# Fitting a nanobody to an arginine-rich helical surface

Arginine poses two problems for a binding partner: its charged tip needs hydrogen-bond acceptors or water, while its long stem favors nonpolar company. The site considered here, on an ANR family transcriptional regulator from Alphabaculovirus, mixes arginines with aliphatic and aromatic side chains across a largely helical surface. A nanobody must accommodate both kinds of chemistry with its binding loops, CDR1, CDR2 and CDR3.

Target sequence: MENFREAVRLARTFERIGWYGKSLDSWLLAVHFLQQTNDGDASSIIAVCERNAARMRAELTRRDRLHKVVLIK

Starting nanobody: QVQLQESGGGLVQAGGSLRLSCAASGRTSSIDAYGWFRQAPGKEREFVTAIMAKGPATNYADSVKGRFTISRDNAKNTAYLQMNSLKPEDTAVYYCAGLTLGDLFDDTDDWYWGQGTQVTVSS

Modelled complex:
Amino acid sequence: MENFREAVRLARTFERIGWYGKSLDSWLLAVHFLQQTNDGDASSIIAVCERNAARMRAELTRRDRLHKVVLIK
Amino acid sequence: QVQLQESGGGLVQAGGSLRLSCAASGRTSSIDAYGWFRQAPGKEREFVTAIMAKGPATNYADSVKGRFTISRDNAKNTAYLQMNSLKPEDTAVYYCAGLTLGDLFDDTDDWYWGQGTQVTVSS
Repeated sequence: MENFREAVRLARTFERIGWYGKSLDSWLLAVHFLQQTNDGDASSIIAVCERNAARMRAELTRRDRLHKVVLIK
Repeated sequence: QVQLQESGGGLVQAGGSLRLSCAASGRTSSIDAYGWFRQAPGKEREFVTAIMAKGPATNYADSVKGRFTISRDNAKNTAYLQMNSLKPEDTAVYYCAGLTLGDLFDDTDDWYWGQGTQVTVSS
């Protein structure tokens, strides 16, 4: 569980400093650690991590759209 | 709680350099990231750069990439902003910020702000 908690802390920190790609990777790493446990409580926590990963994917899509607008020639 | 104090601001000519410091005190072991923000007169406060407290990860606003460098010294609980090739549009009050994440399951994270230091770049 230490690896899971560290991955979540990294994911939240990366989000707050604006590094959404690494935040996404860290959320997915957190899911990976939970899926390797035989803990019956993991499913609700995995759902939280997956919702946060989805938020980071959305932020990357928004940033990509803004970047494309700036580069229109 | 965490207290932040900026220093190193001042007047500098365009093309010049300036180094800002941000000294943290209080519960400094709880700091997860340091950030620099700035606010020019009549404008909204904007993100400049941030660095993780534990690890090498940084992020920069596009307007400062290649000119500004953030660093930290965890032994001194201090973040630094090296500003090179300064332009008049860099004129602003620069704020240091410290991120503290709350309980991982309660999502009670806080930003702590310094009082700001003035940077003025003359043409």

Residues are numbered sequentially along each chain, without an antibody numbering scheme. Nothing here is measured in a laboratory: the structures and the effect of each change are computed predictions. Each step modifies the parent sequence, meaning the best design so far.

## 1. L101D

Replacing leucine with aspartate at position 101 of CDR3 is predicted to impair binding. Neither the starting nanobody nor this variant can be placed reliably on the target, so contacts offer no explanation. The loss of nonpolar surface may outweigh any attraction to the target's arginines.

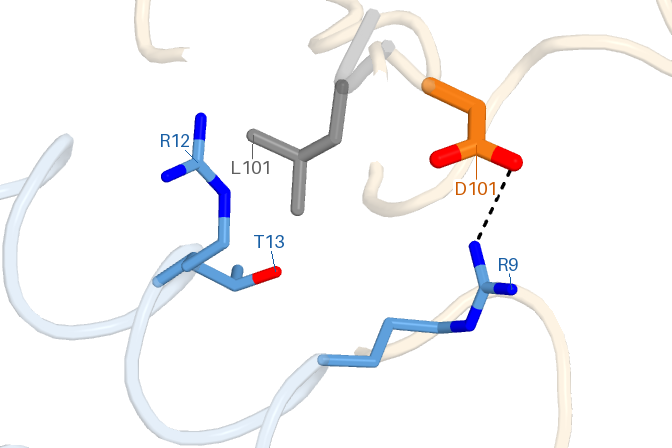
L101D is shown with target R9, R12 and T13, with the old side chain gray, the new one orange and target residues blue. Dashes in these pictures mark polar contacts in a single prediction; a bond that most other predictions lack is treated as absent in the text.

## 2. L99T

L99T, also in CDR3, is predicted to impair binding. The complex remains too uncertain to assign contacts. Threonine is shorter and more polar than leucine, so the position may need a longer hydrophobic side chain.

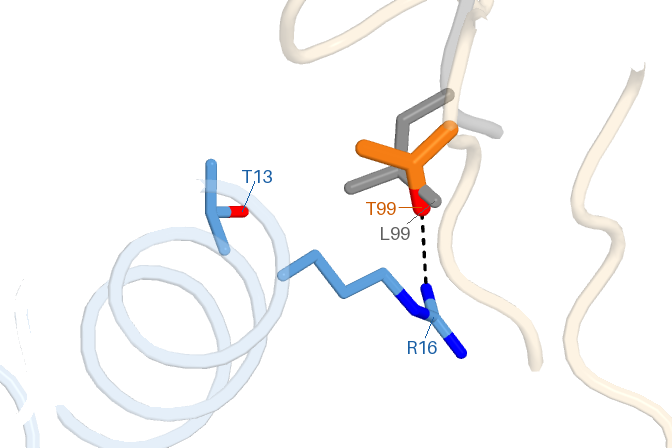
L99T is shown with target T13 and R16.

## 3. D107Y

The CDR3 substitution D107Y leaves predicted binding about the same. The variant does adopt a definable orientation, in which the tyrosine grazes target R12, W27 and N52. Such glancing contact apparently adds little, and the substitution is not kept.

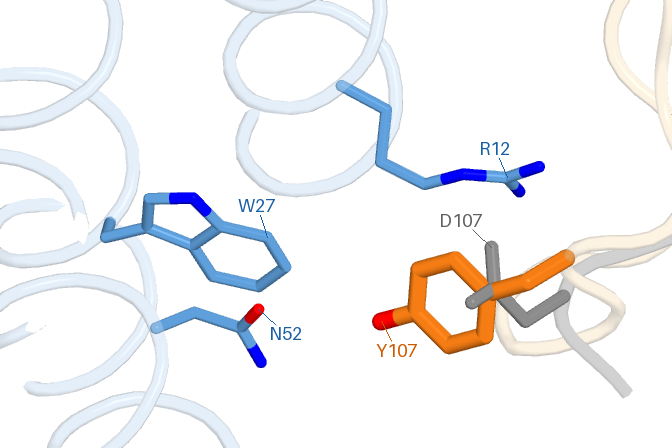
D107Y appears beside target R12, W27 and N52.

## 4. D107F

With phenylalanine at the same position, predicted binding is again essentially unchanged. The ring rests against target R12, W27 and V48, making firmer contact than tyrosine does. Why this brings no benefit is unclear, and the starting design remains the parent sequence.

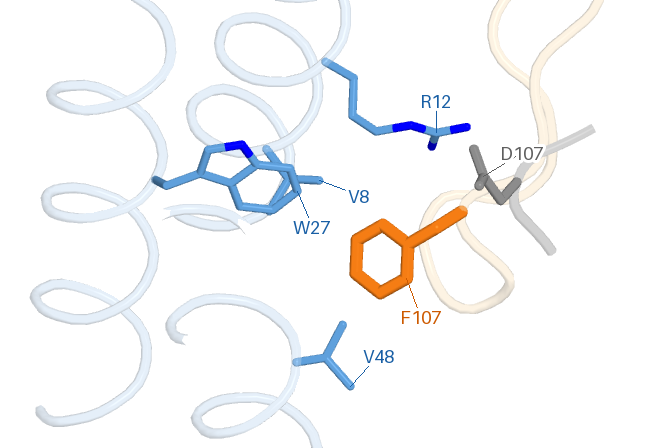
D107F appears beside target V8, R12, W27 and V48.

## 5. G102D

G102D, in CDR3, is predicted to improve binding and is carried forward. The nanobody now has a defined placement, although the aspartate itself makes no persistent contact with the target. The benefit is probably indirect: replacing glycine may restrict the loop's flexibility, and a negative charge may complement the basic surface from a distance.

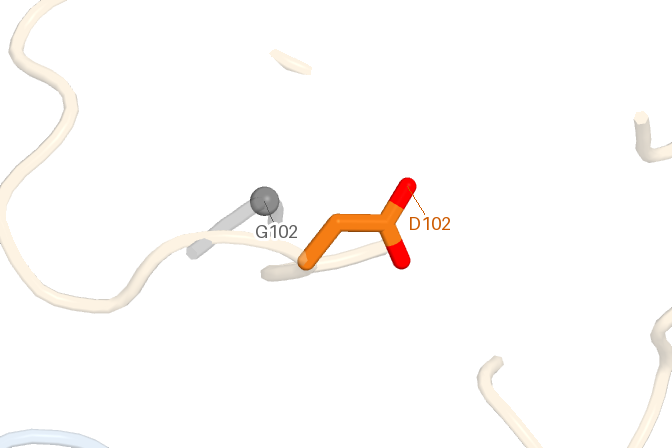
G102D is shown with no target residue near enough to draw.

## 6. N59V

In CDR2, N59V is predicted to impair binding severely. The parent's asparagine forms a hydrogen bond with the backbone of target I17 and lies against target W19, whereas the variant has no reliable placement. Valine's side chain cannot form hydrogen bonds, which suggests that this polar link helps to position the nanobody.

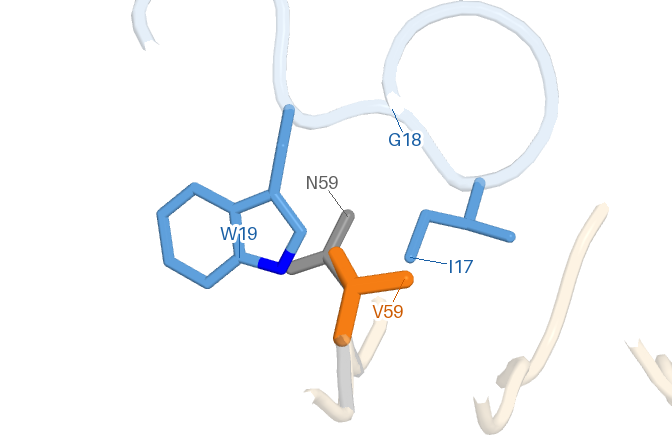
N59V is superimposed on the parent's pose, with target I17, G18 and W19.

## 7. G55L/T100V

Together, G55L in CDR2 and T100V in CDR3 are predicted to improve binding, and both enter the parent sequence. The new leucine brushes target L10, where glycine has no lasting contact. Position 100 makes no steady contact before or after. Elsewhere, binder M52 gains packing against target I17, so a better seating of CDR2 on nonpolar surface is a plausible cause. Neither substitution can be credited alone.

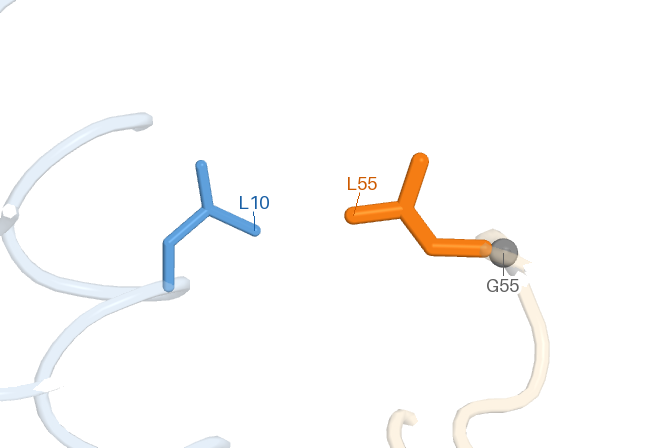
G55L is shown with target L10.

## 8. F105S

A large impairment of binding is predicted for F105S. The parent's phenylalanine, in CDR3, sits against a hydrophobic patch formed by target F4, V8 and V48, while serine only skims target R12. Neighboring binder L104 also loses its packing against target R5 and R9 and its backbone hydrogen bond to R12.

Binder D102 gains a backbone hydrogen bond to target R12, and binder D103 a salt bridge to target R9. These polar contacts apparently cannot make up for burying an aromatic ring.

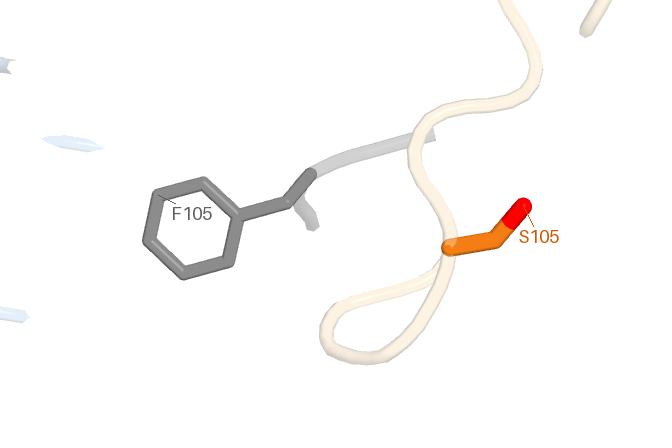
F105S is shown with the parent binder laid onto the new pose and no target residue within drawing range.

## 9. N59L/D110G

Combining N59L in CDR2 with D110G in CDR3 is predicted to impair binding greatly. In the parent, N59 bonds to the backbone of target I17 and D110 lightly touches target R16. The variant has no dependable orientation. Leucine, like valine, lacks a polar group for the I17 bond, but removing a charge and loosening CDR3 with glycine could also contribute.

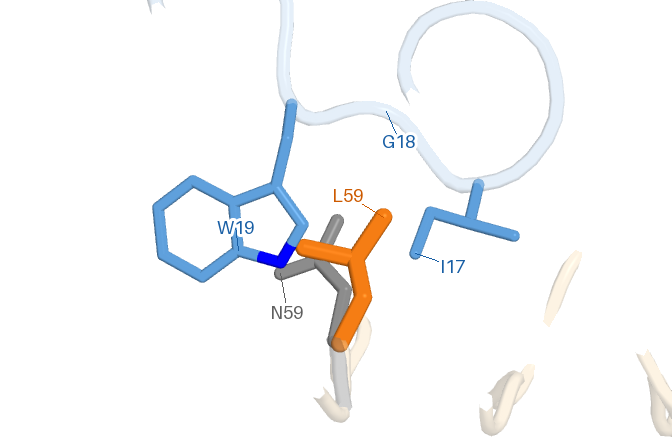
N59L is superimposed on the parent's pose, with target I17, G18 and W19.

## 10. D106Y

D106Y is predicted to impair binding. This CDR3 aspartate bonds through its backbone to target R12, whereas tyrosine makes only marginal contact with that arginine. A small acidic residue may suit the positively charged surroundings better than a bulky neutral ring.

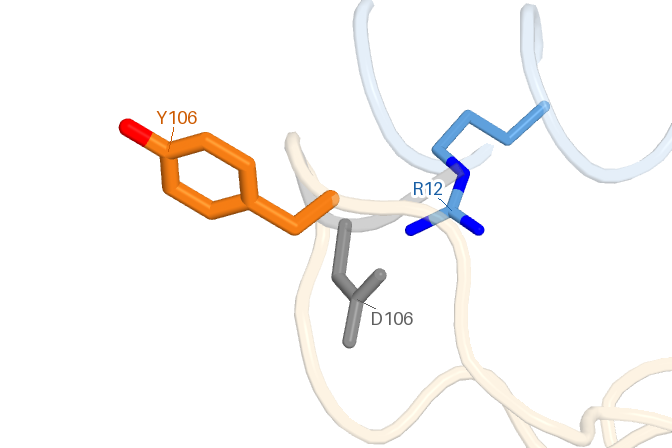
D106Y appears beside target R12.

## 11. L104P/D109F

The CDR3 pair L104P/D109F is predicted to impair binding sharply. Proline keeps the backbone hydrogen bond to target R12 and the packing against R9, but trades target R5 for V8. At position 109, a salt bridge to target R16 gives way to a backbone hydrogen bond.

Binder D103 and D106 also lose their bonds to target R12, and binder F105 loses contact with target V48. Proline may distort the loop, although its effect cannot be separated from that of the lost charge.

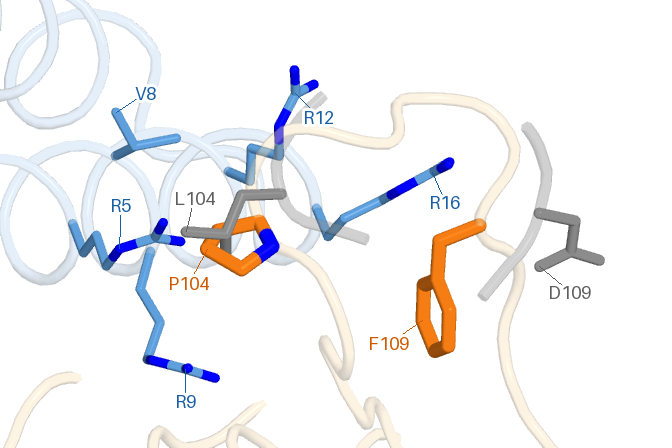
L104P/D109F is shown with target R5, V8, R9, R12 and R16.

## 12. N59S/L101Y

Predicted binding is about the same with N59S/L101Y, and the pair is not retained. Serine preserves the hydrogen bond to the backbone of target I17 and packs against that residue, while binder A57 picks up contact with target W19. Leucine 101 lies against target R12 and T13, with a backbone bond to R9. Tyrosine instead lies along R9 and R12 and hydrogen-bonds to T13.

Binder D32 loses its salt bridge to target R9, and binder A50 its contact with target I17, so gains and losses may cancel. The result is consistent with position 59 needing a hydrogen-bonding side chain.

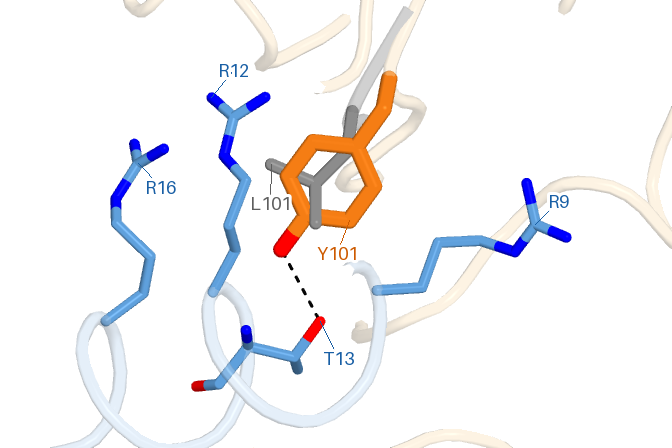
L101Y is shown with target R9, R12, T13 and R16.

## 13. W111Y

Exchanging tryptophan for tyrosine at CDR3 position 111 is predicted to impair binding severely. Tryptophan packs against target R16, whereas tyrosine forms a hydrogen bond to its backbone. The broad indole ring probably covers the arginine in a way that a smaller ring and a polar bond cannot match.

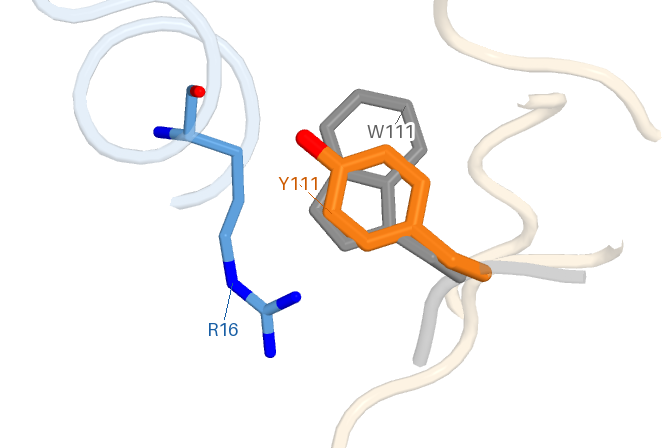
W111Y appears beside target R16.

## 14. D103N

D103N, in CDR3, has no appreciable effect on predicted binding and is not adopted. Both residues bond to target R12 through their backbone, which may explain why the side chain's charge is dispensable here.

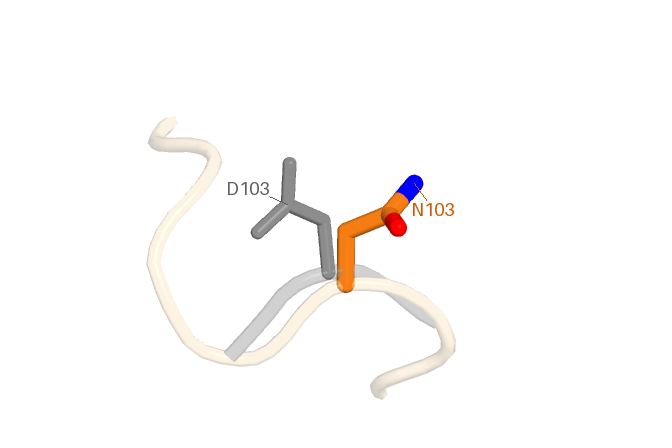
D103N is shown with no target residue close enough to include.

## 15. D106F

Phenylalanine at position 106 is predicted to impair binding. Its backbone hydrogen bond to target R12 survives, but binder L101 loses its own to target R9. Both aromatic replacements fare worse whether or not the R12 bond remains, which points to the aspartate's charge or small size as the useful property.

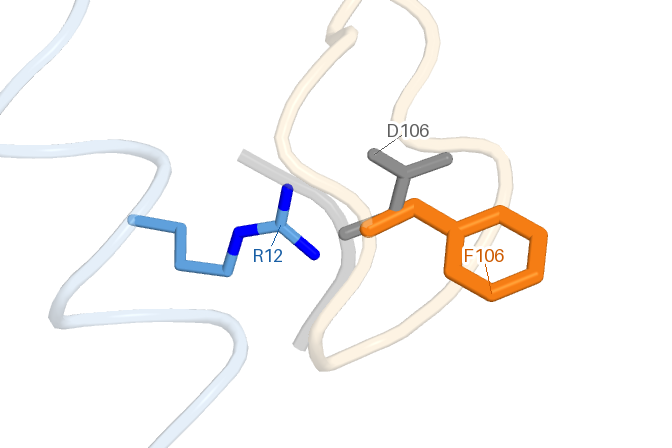
D106F is shown with target R12.

## 16. L55V

Shortening the CDR2 leucine with L55V is predicted to impair binding. Valine packs more firmly against target L10, and binder A57 gains contact with target F14. However, binder T58 loses its backbone hydrogen bond to target W19, and binder N59 no longer rests on that ring. A closer local fit seems to come at the expense of the rest of the loop.

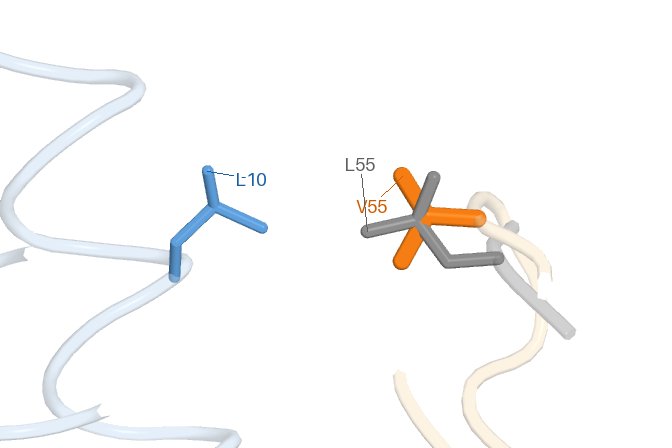
L55V appears beside target L10.

## 17. A50P

For A50P in CDR2, the predicted impairment of binding is large. Proline keeps alanine's contact with target I17 and adds W19, while binder F47 and W111 also reach I17. Yet binder M52 loses its packing there, and the hydrogen bonds from binder T58 and N59 to target W19 and I17 disappear. Added nonpolar contact appears to be a poor exchange for these directional bonds.

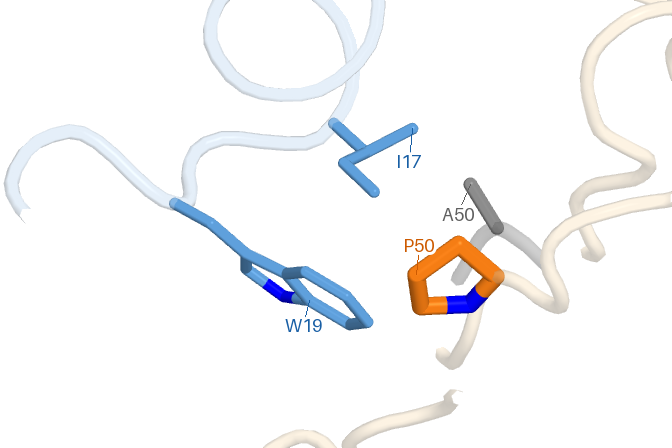
A50P is shown with target I17 and W19.

## 18. A57V

A57V, in CDR2, is predicted to improve binding and joins the parent sequence. Alanine only just reaches target F14 and I17, whereas valine settles against the F14 ring. Its extra methyl groups probably fill space beside a hydrophobic surface without displacing neighboring residues.

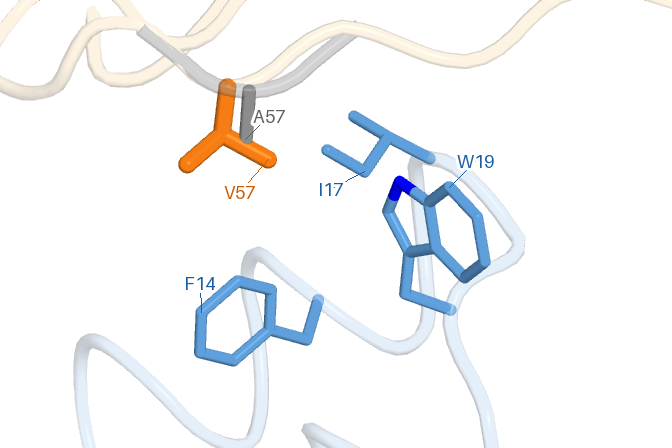
A57V is shown with target F14, I17 and W19.

## 19. L99V/D103T

The CDR3 pair L99V/D103T is predicted to impair binding. Leucine 99 spans target T13 and R16, but valine reaches only R16. Threonine 103 retains the backbone bond to target R12. Binder F105 gains contact with target W27, I45 and C49, while binder L104 loses its packing against target R9. As with L99T, a shorter side chain at position 99 is a plausible cause, though D103T may share responsibility.

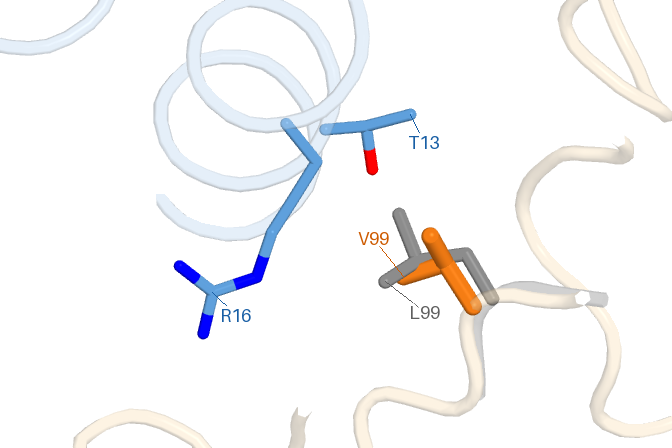
L99V appears beside target T13 and R16.

## The resulting design and what the target favors

The best design is the product of step 18 and carries G55L/A57V/T100V/G102D. Its predicted binding is far better than that of the starting nanobody, and its interface is modelled with moderate confidence.

Final sequence: QVQLQESGGGLVQAGGSLRLSCAASGRTSSIDAYGWFRQAPGKEREFVTAIMAKLPVTNYADSVKGRFTISRDNAKNTAYLQMNSLKPEDTAVYYCAGLVLDDLFDDTDDWYWGQGTQVTVSS

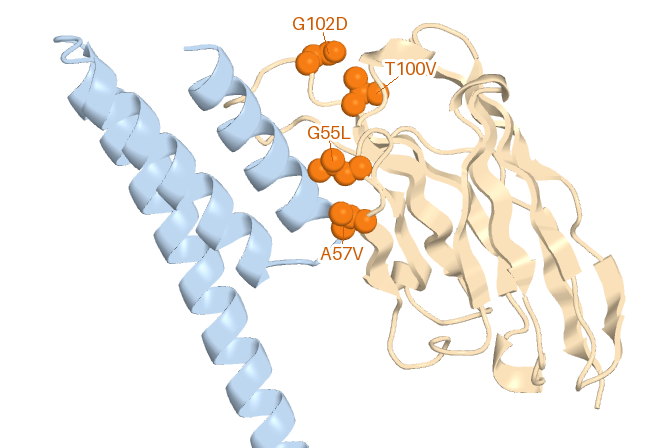
The whole final complex is shown with the target pale blue, the binder pale orange and the side chains that differ from the start as orange spheres.

The predictions favor a CDR3 that combines nonpolar cover with hydrogen bonds to the target's arginines. Its key side chains are the aromatic F105, on target F4, V8 and V48, and the broad W111, against target R16. Leucines at binder positions 99, 101 and 104 lie along the helix, while the backbones of 103, 104 and 106 engage target R12. Aspartate is favored at binder positions 102 and 106, and binder D32 and D110 form salt bridges with target R9 and R16, respectively.

In CDR2, the predictions favor a small hydrogen-bonding residue at 59, an undisturbed backbone at 58, and nonpolar side chains at 50, 52, 55 and 57, with valine at 57 meeting target F14. They disfavor shrinking the aromatics at 105 and 111, shortening the leucines at 55 and 99, and placing an aliphatic residue at 59, aspartate at 101, an aromatic at 106 or proline at 50. Extra packing appears to help only when the existing hydrogen bonds to target I17 and W19 are preserved.